# Reading the interface between a minibinder and thioredoxin

The surface of thioredoxin covered by this binder is made largely of loops, bordered by a stretch of helix. It offers nonpolar side chains to pack against, a few charged and polar groups, and exposed backbone that can form hydrogen bonds.

Target sequence: MAITESSDSSFEADVLNSDLPVLVDFWAEWCGPCKMIGPILEELDNEISDKIKIVKVDVDNNNQTAMKFAIRSIPTLIIVKDGAVISQHIGAASKAQLEEFINQNI

Starting minibinder, 79 residues: DYFGKRAERRARKFAKENNLNIKVIREKDYIVVWLWGDAGDFSEAVYVSKEEEESPGLDELLARELREALAELRKHPVQ

Folding the sequences together gives this model.
């Protein structure tokens, strides 16, 4: 099942107003390392979606969101809880690294 | 309406001189310059507002921002 792509217009509802913590993956089609994270996120979504919501934001088409959160590197993953960014991971990550990142923040 | 030609030209020259890939995205009030190496682990952005593009300080700002982006890219060297 594909993870929901959020956008400049839907980000508030998808992420900021979520009842669960949200893991946000900032990516772009031309970013090779970014695309390697996608399948890993699909695995995690199947395993722990009752504890954290996972969304993706394409920075090519949603520059306002990327700029608002000062995203200067991709891939970048943030965790948002109760409308606030509580943690950030910059760069590529293994499944184990992502699991640790998530578990430390939920 | 299109702006950012000075910043784009300087960024493309910088990318060519440093063997970087570049993507320029234009918005109403700013541009975004994304830079990356062929085998790098990530990509770096430089944001330039319309005011900055039109200012006399553009060259200094770009030199600083582009050098900082390159330094970040080199922290994850190719193989």
């Amino acid at each position: 099942m594909a993870i929901t792509e959020s956008s400049d217009s839907s980000f508030e509802a998808d992420v900021l107003n979520s009842d669960l913590p949200v893991l946000v993956d900032f990516w772009a089609e031309w970013c090779g390392p970014c695309k390697m994270i996608g399948p890993i996120l699909e695995e995690l979504d199947n395993e722990i979606s009752d504890k954290i919501k996972i969304v993706k934001v394409d920075v090519d088409n949603n520059n306002q969101t990327a700029m608002k959160f000062a995203i200067r590197s991709i891939p970048t993953l943030i965790i948002v809880k109760d409308g606030a960014v509580i943690s950030q991971h910059i760069g590529a990550a293994s499944k184990a690294q992502l699991e640790e990142f998530i578990n430390q923040n939920i | 309406d299109y702006f950012g030609k000075r910043a784009e030209r300087r960024a493309r020259k910088f990318a060519k001189e440093n063997n970087l890939n570049i993507k320029v995205i234009r918005e109403k009030d700013y541009i975004v310059v994304w830079l990356w190496g062929d085998a790098g682990d990530f990509s770096e952005a430089v944001y330039v507002s319309k005011e900055e593009e039109e200012s006399p300080g553009l060259d200094e700002l770009l030199a600083r921002e582009l050098r900082e982006a390159l330094a970040e890219l080199r922290k994850h060297p190719v193989q």

All structures here are computed rather than measured, as is every judgment that an edit strengthens, weakens or preserves binding.

The binder lays three strands and their adjoining loops across the target, reaching Trp30, the helical residues Asn63 and Met67, and the loop from Ile71 to Ile74. Each candidate carries one edit and is compared with the parent, meaning the best design so far.

## 1. D41E

Is D41E likely to harm binding?

No, it is predicted to be neutral. Asp41, in a binder loop, only grazes the target's Pro33, Pro75 and Ala92. Glutamate carries the same charge on a longer side chain and engages them no more closely. The starting design remains the parent.

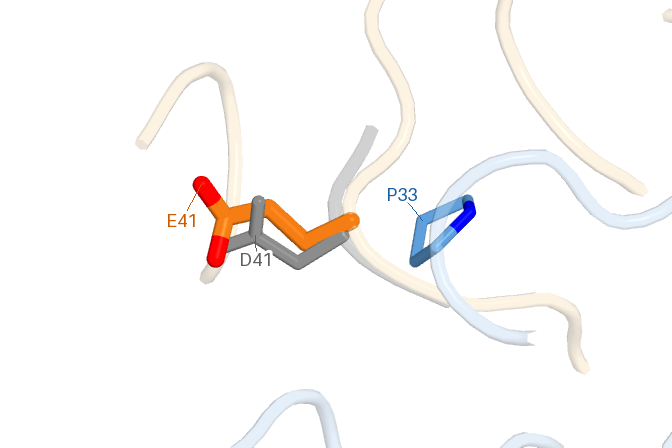
D41E near target Pro33, with the old side chain in gray, the new one in orange and the target in blue. In every panel, a dashed line is a polar contact in that particular model; the discussion ignores those that don't recur across predictions.

## 2. W34Y

Does the W34Y candidate represent an improvement in binding?

No; predicted binding is neither better nor worse. On the binder's second strand, Trp34 packs against target Trp30, Val59, Arg72, Ser73 and Ile74. Tyrosine gives up Arg72 and Ser73 but hydrogen-bonds to target Asn63, which loses its hydrogen bond with binder Glu27 and its packing with binder Tyr30. The gains and losses may roughly cancel, and the parent stays.

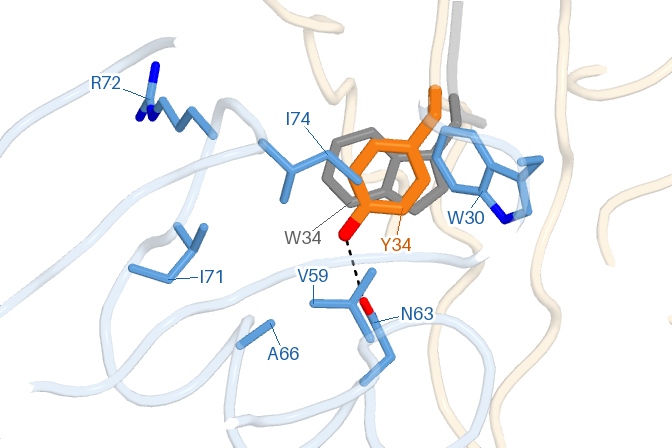
W34Y among target residues including Trp30, Val59, Asn63 and Ile74.

## 3. Y30H

Is complex formation favoured or disfavoured by Y30H?

Neither, according to the prediction. Tyr30, on the binder's second strand, rests against target Asn63 and Met67. The smaller histidine ring keeps only Met67, suggesting that the Asn63 contact is dispensable here. The edit is not kept.

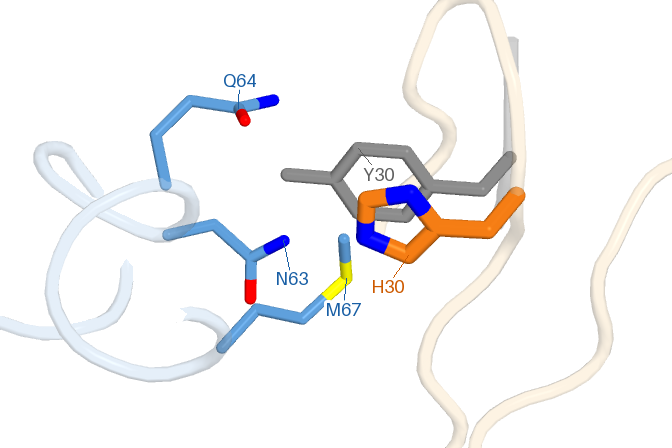
Y30H beside target Asn63, Gln64 and Met67.

## 4. A45I

What effect would you predict for A45I on complex formation?

Formation is predicted to be disfavoured. Ala45, on the binder's third strand, lies against target Arg72, and their backbones share a hydrogen bond. With isoleucine, the binder cannot be placed reliably, so there are no new contacts to read. A bulky, branched side chain may fit poorly where the backbones meet. Alanine stays.

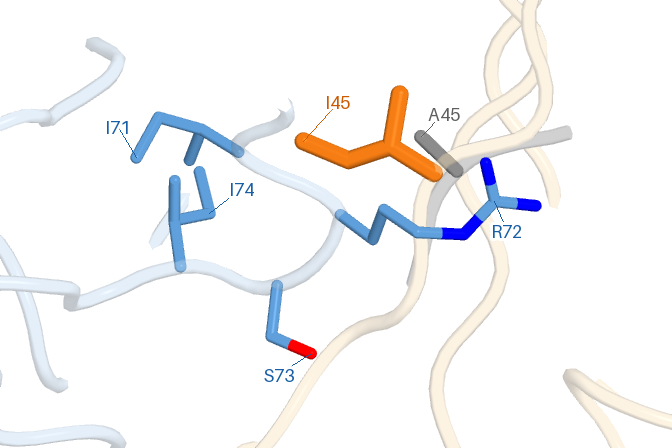
A45I with target Ile71, Arg72, Ser73 and Ile74.

## 5. E44W

Should I expect E44W to leave binding intact, or change it?

Expect it to leave binding intact. Glu44, on the binder's third strand, touches and hydrogen-bonds to target Ser73. Tryptophan loses the bond but lies against both Ser73 and Arg72, so broader packing plausibly compensates. The parent is unchanged.

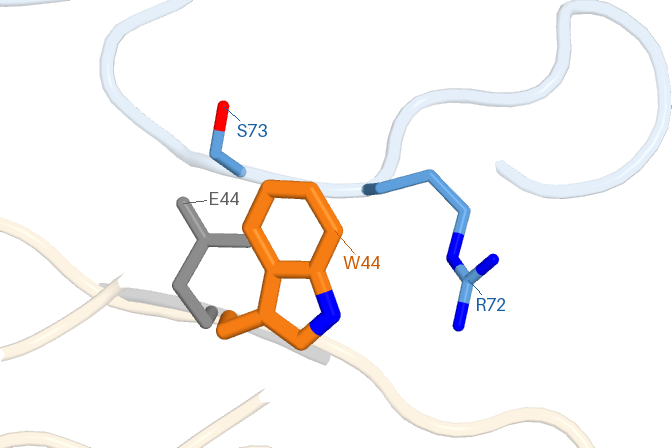
E44W beside target Arg72 and Ser73.

## 6. G40M

Is G40M likely to be harmful to binding?

No, the computed effect is neutral. Gly40 sits in a binder loop, in marginal contact with target Pro33. Methionine adds a flexible, nonpolar side chain, yet the contact remains just as faint. The edit is set aside.

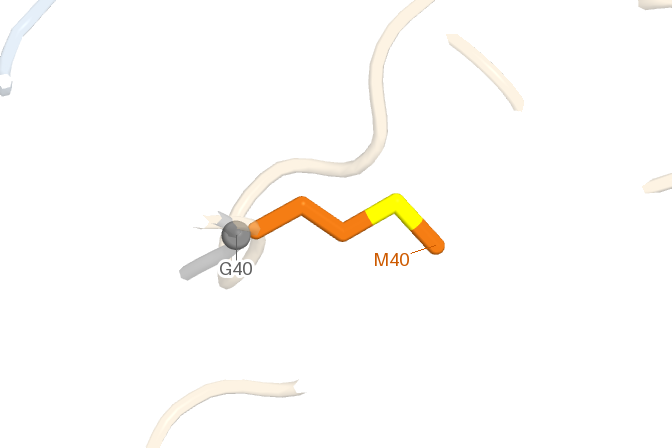
G40M, with no target residue close enough to be drawn.

## 7. W36Y

Does W36Y improve binding to the target?

No; modelled binding is about the same. Either ring at this second-strand position packs against target Trp30. Elsewhere, binder Tyr30 leaves target Asn63, and binder Glu44 loses its hydrogen bond to target Ser73. Binder Ser43 trades its backbone-to-backbone bond with target Ile74 for another hydrogen bond to that backbone. The parent keeps tryptophan.

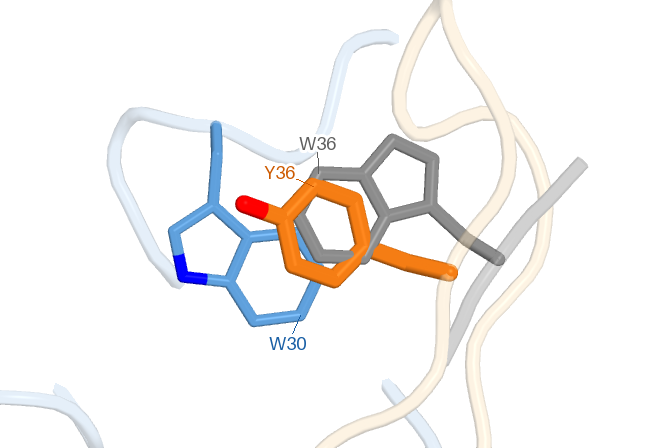
W36Y next to target Trp30.

## 8. S43A

Does S43A favour or disfavour complex formation?

It is predicted to favour it. In this binder loop, serine and alanine both pack against target Trp30 and form a backbone hydrogen bond with target Ile74, so the contacts alone do not explain the gain. Removing a hydroxyl may make this small residue easier to bury among nonpolar neighbours. S43A is carried forward.

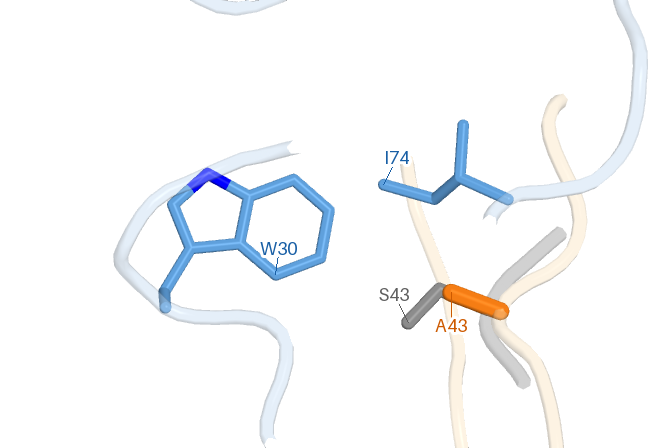
S43A with target Trp30 and Ile74.

## 9. F42I

What do you predict F42I does to complex formation?

Formation is predicted to be favoured. In the parent, the binder's loop residue Phe42 only skims target Pro33, Ser73, Ile74, Pro75 and Gly91. Isoleucine settles against Ile74, as does binder Ala43, and binder Asp41 gains a hydrogen bond to the backbone of target Ala92. Although binder Tyr30 loses one to the backbone of target Asn63, the loop appears better seated. F42I joins S43A in the parent.

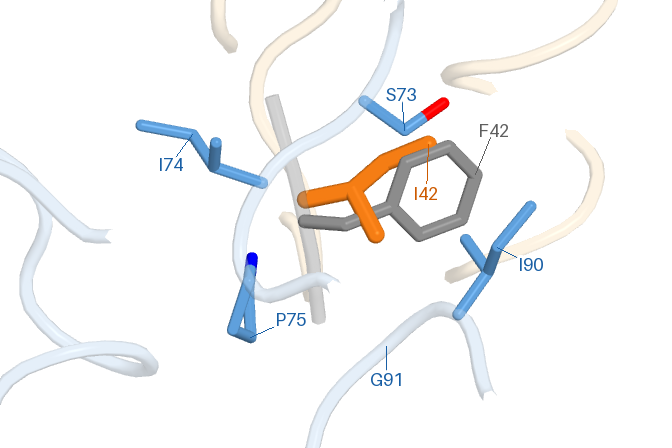
F42I near target Ser73, Ile74, Pro75, Ile90 and Gly91.

## 10. A45E

Should I expect binding to stay intact with A45E, or to change?

Expect a change for the worse. Glutamate preserves alanine's packing and backbone hydrogen bond with target Arg72, but binder Tyr47 loses its hydrogen bond to the backbone of target Ile71. No salt bridge to the arginine appears. Together with A45I, this suggests that the strand has little room here for a larger side chain. The edit is dropped.

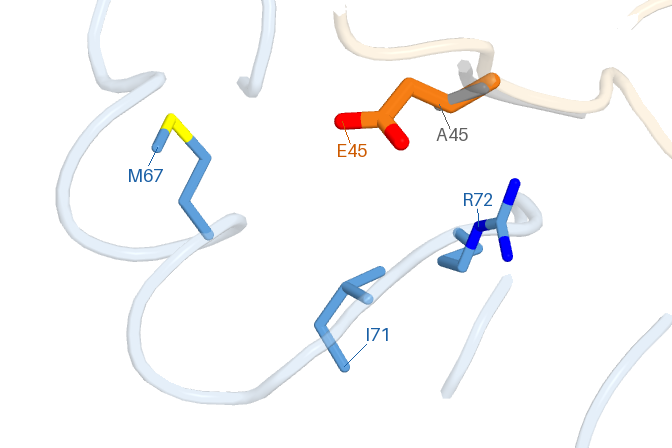
A45E with target Met67, Ile71 and Arg72.

## 11. N19D

Is N19D likely to hurt binding?

No, it is expected to be neutral. Neither asparagine nor aspartate makes lasting contact with the target from this binder loop, so the added charge presumably has little to act on. The parent stands.

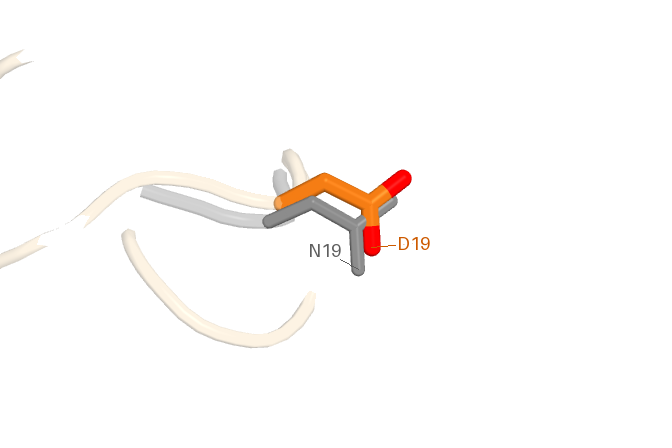
N19D, with no target residue near enough to show.

## 12. E27N

Is the E27N candidate an improvement in binding?

No; binding is predicted to be much the same. Glu27, in a binder loop, packs against target Asn63 and hydrogen-bonds to it. The shorter asparagine keeps only the bond, which apparently needs no negative charge. The edit is not adopted.

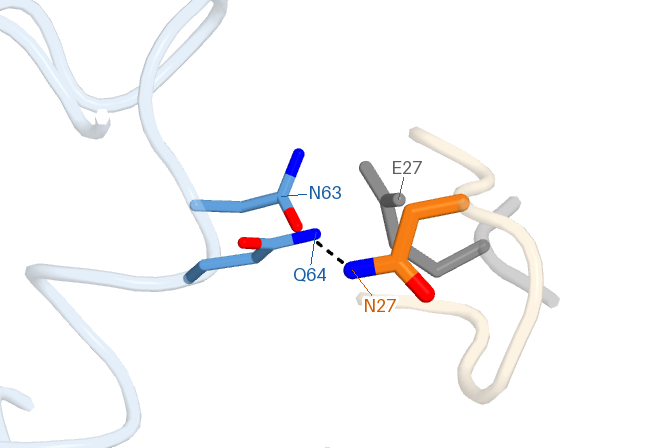
E27N beside target Asn63 and Gln64.

## 13. D41L

Is formation of the complex favoured or disfavoured by D41L?

Neither; it is computed to be unaffected. Binder Asp41 now rests on target Ala92 and hydrogen-bonds to its backbone. Leucine merely brushes that area, and binder Ile42 loses its packing against target Ile74. These contacts seem either modest in value or offset in ways the structure does not reveal. Aspartate stays.

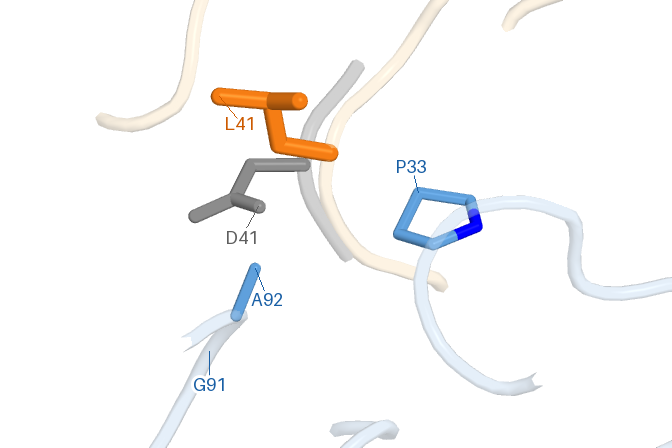
D41L near target Pro33, Gly91 and Ala92.

## 14. Y47G

How would you predict Y47G affects complex formation?

Formation is predicted to be strongly disfavoured. Tyr47, on the binder's third strand, packs against target Met67 and Arg72 and hydrogen-bonds to the backbone of target Ile71. With glycine, no trustworthy bound arrangement emerges. Losing the side chain probably removes an anchor, and glycine's flexibility may also loosen the strand. The parent retains tyrosine.

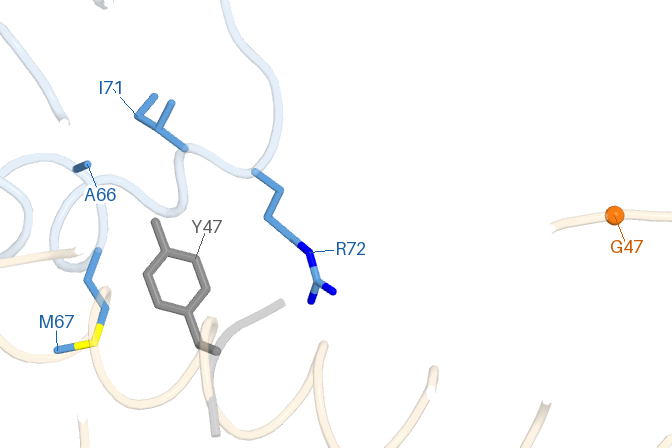
Y47G laid onto the parent's pose, with target Ala66, Met67, Ile71 and Arg72.

## 15. G40Y

Should I expect G40Y to preserve binding, or change it?

Expect a large change for the better. Like glycine, tyrosine in this binder loop only grazes target Pro33. Binder Lys23 gains packing against target Asp60, while binder Asp41 loses its packing and hydrogen bond with target Ala92. These shifts do not explain so large a gain. Since methionine is neutral here, the cause may be something particular to tyrosine, beyond simply replacing glycine. G40Y enters the parent alongside F42I and S43A.

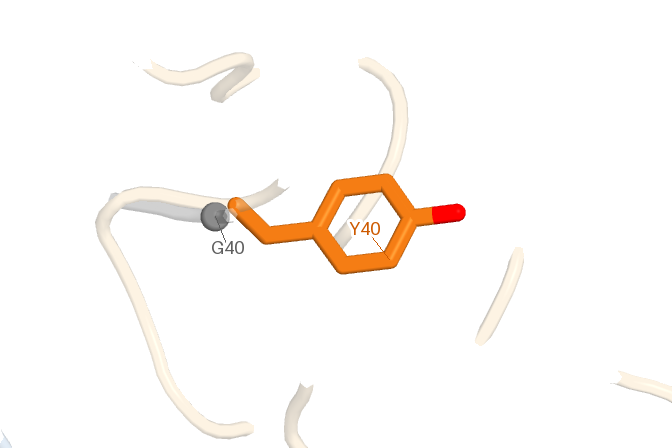
G40Y, with no target residue close enough to appear.

## 16. A43Q

Is A43Q likely to harm binding?

Yes, it is predicted to be very harmful. Glutamine retains the binder loop's packing against target Trp30 and Ile74 and its backbone bond with Ile74, and also reaches target Cys31. Binder Lys23 loses its packing with target Asp60. Alanine outranks both serine and glutamine, which suggests a tight site that suits a small, nonpolar side chain. Alanine is retained.

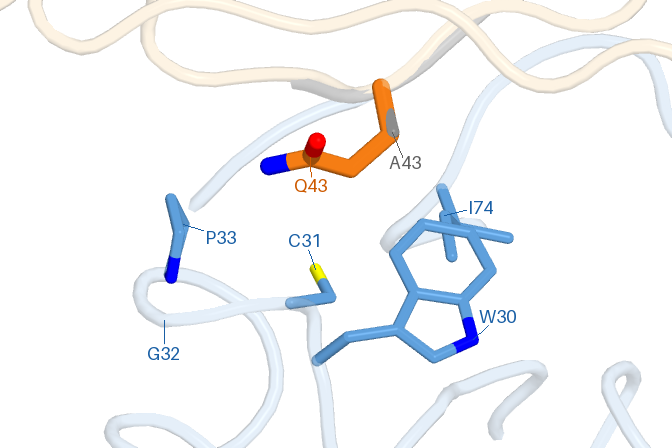
A43Q among target Trp30, Cys31, Gly32, Pro33 and Ile74.

## 17. W34I

Does W34I represent an improvement in binding?

No, it is a large predicted regression. Binder Trp34 spans target Trp30, Val59, Arg72, Ser73 and Ile74, whereas isoleucine reaches only Trp30. Given that tyrosine is tolerated, this strand position seems to need the reach of an aromatic ring, which nonpolar character alone cannot supply. The parent stays.

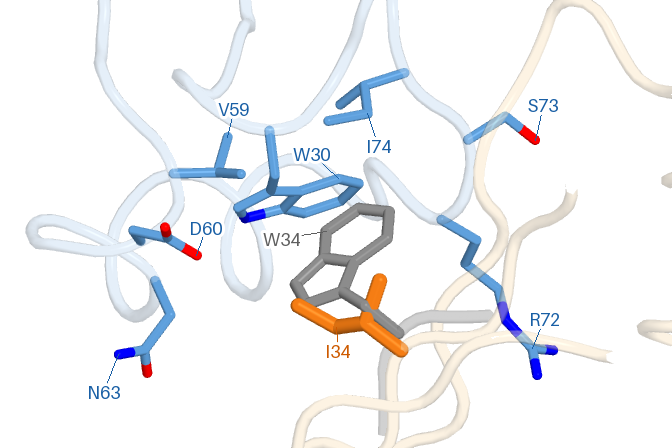
W34I among target residues including Trp30, Val59, Arg72, Ser73 and Ile74.

## 18. I42R

Does I42R favour or disfavour formation of the complex?

Neither, in the prediction. In the current parent, binder Ile42 makes only glancing contact with target Ser73, Ile74, Pro75, Ile90 and Gly91. Arginine packs against Ile90, while binder Lys23 loses its packing with target Asp60. Arginine's long hydrocarbon stem may stand in for isoleucine. The edit is not kept.

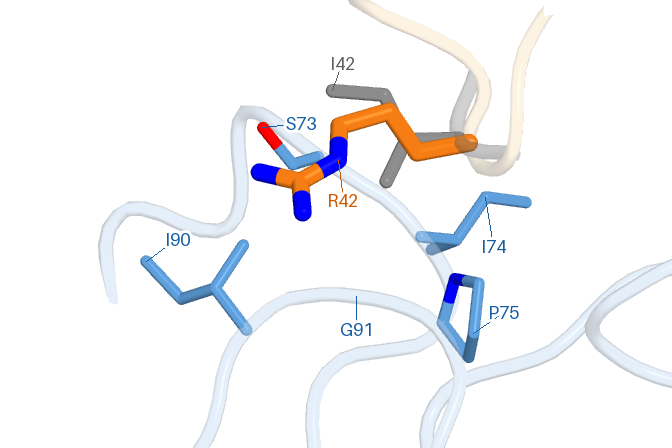
I42R near target Ser73, Ile74, Pro75, Ile90 and Gly91.

## What thioredoxin wants from a binder

The best design combines G40Y, F42I and S43A. It is predicted to bind far better than the starting design, and its interface is modelled with confidence.

Final sequence: DYFGKRAERRARKFAKENNLNIKVIREKDYIVVWLWGDAYDIAEAVYVSKEEEESPGLDELLARELREALAELRKHPVQ

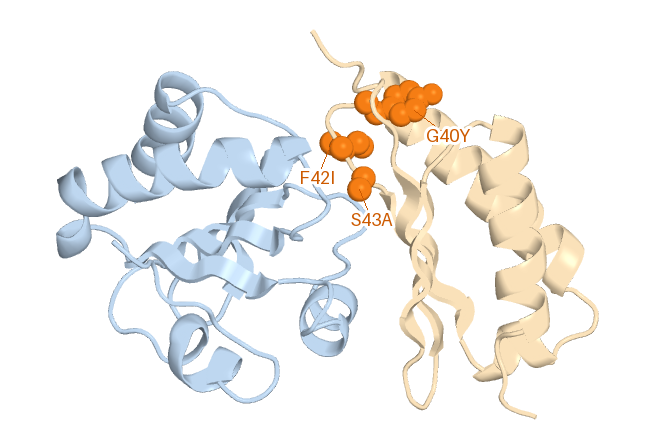
The whole final complex, with thioredoxin in pale blue, the binder in pale orange and the side chains changed by G40Y, F42I and S43A as orange spheres.

The predictions favour two aromatic anchors on the binder: tryptophan or tyrosine at 34, spanning target Trp30, Val59 and Ile74, and Tyr47, against target Met67 and the Ile71 backbone. They also favour alanine at binder positions 43 and 45, where the backbone pairs with target Ile74 and Arg72. In the adjoining binder loop, tyrosine fares best at 40 for unclear reasons, and isoleucine outranks phenylalanine at 42, with arginine about as good as isoleucine.

Around this core, binder Lys23 forms a salt bridge with target Asp60, though its importance is untested, and binder positions 27, 30, 36, 41 and 44 tolerate the replacements tried. The predictions argue against removing the rings at 34 and 47, and against enlarging the side chains at 43 and 45.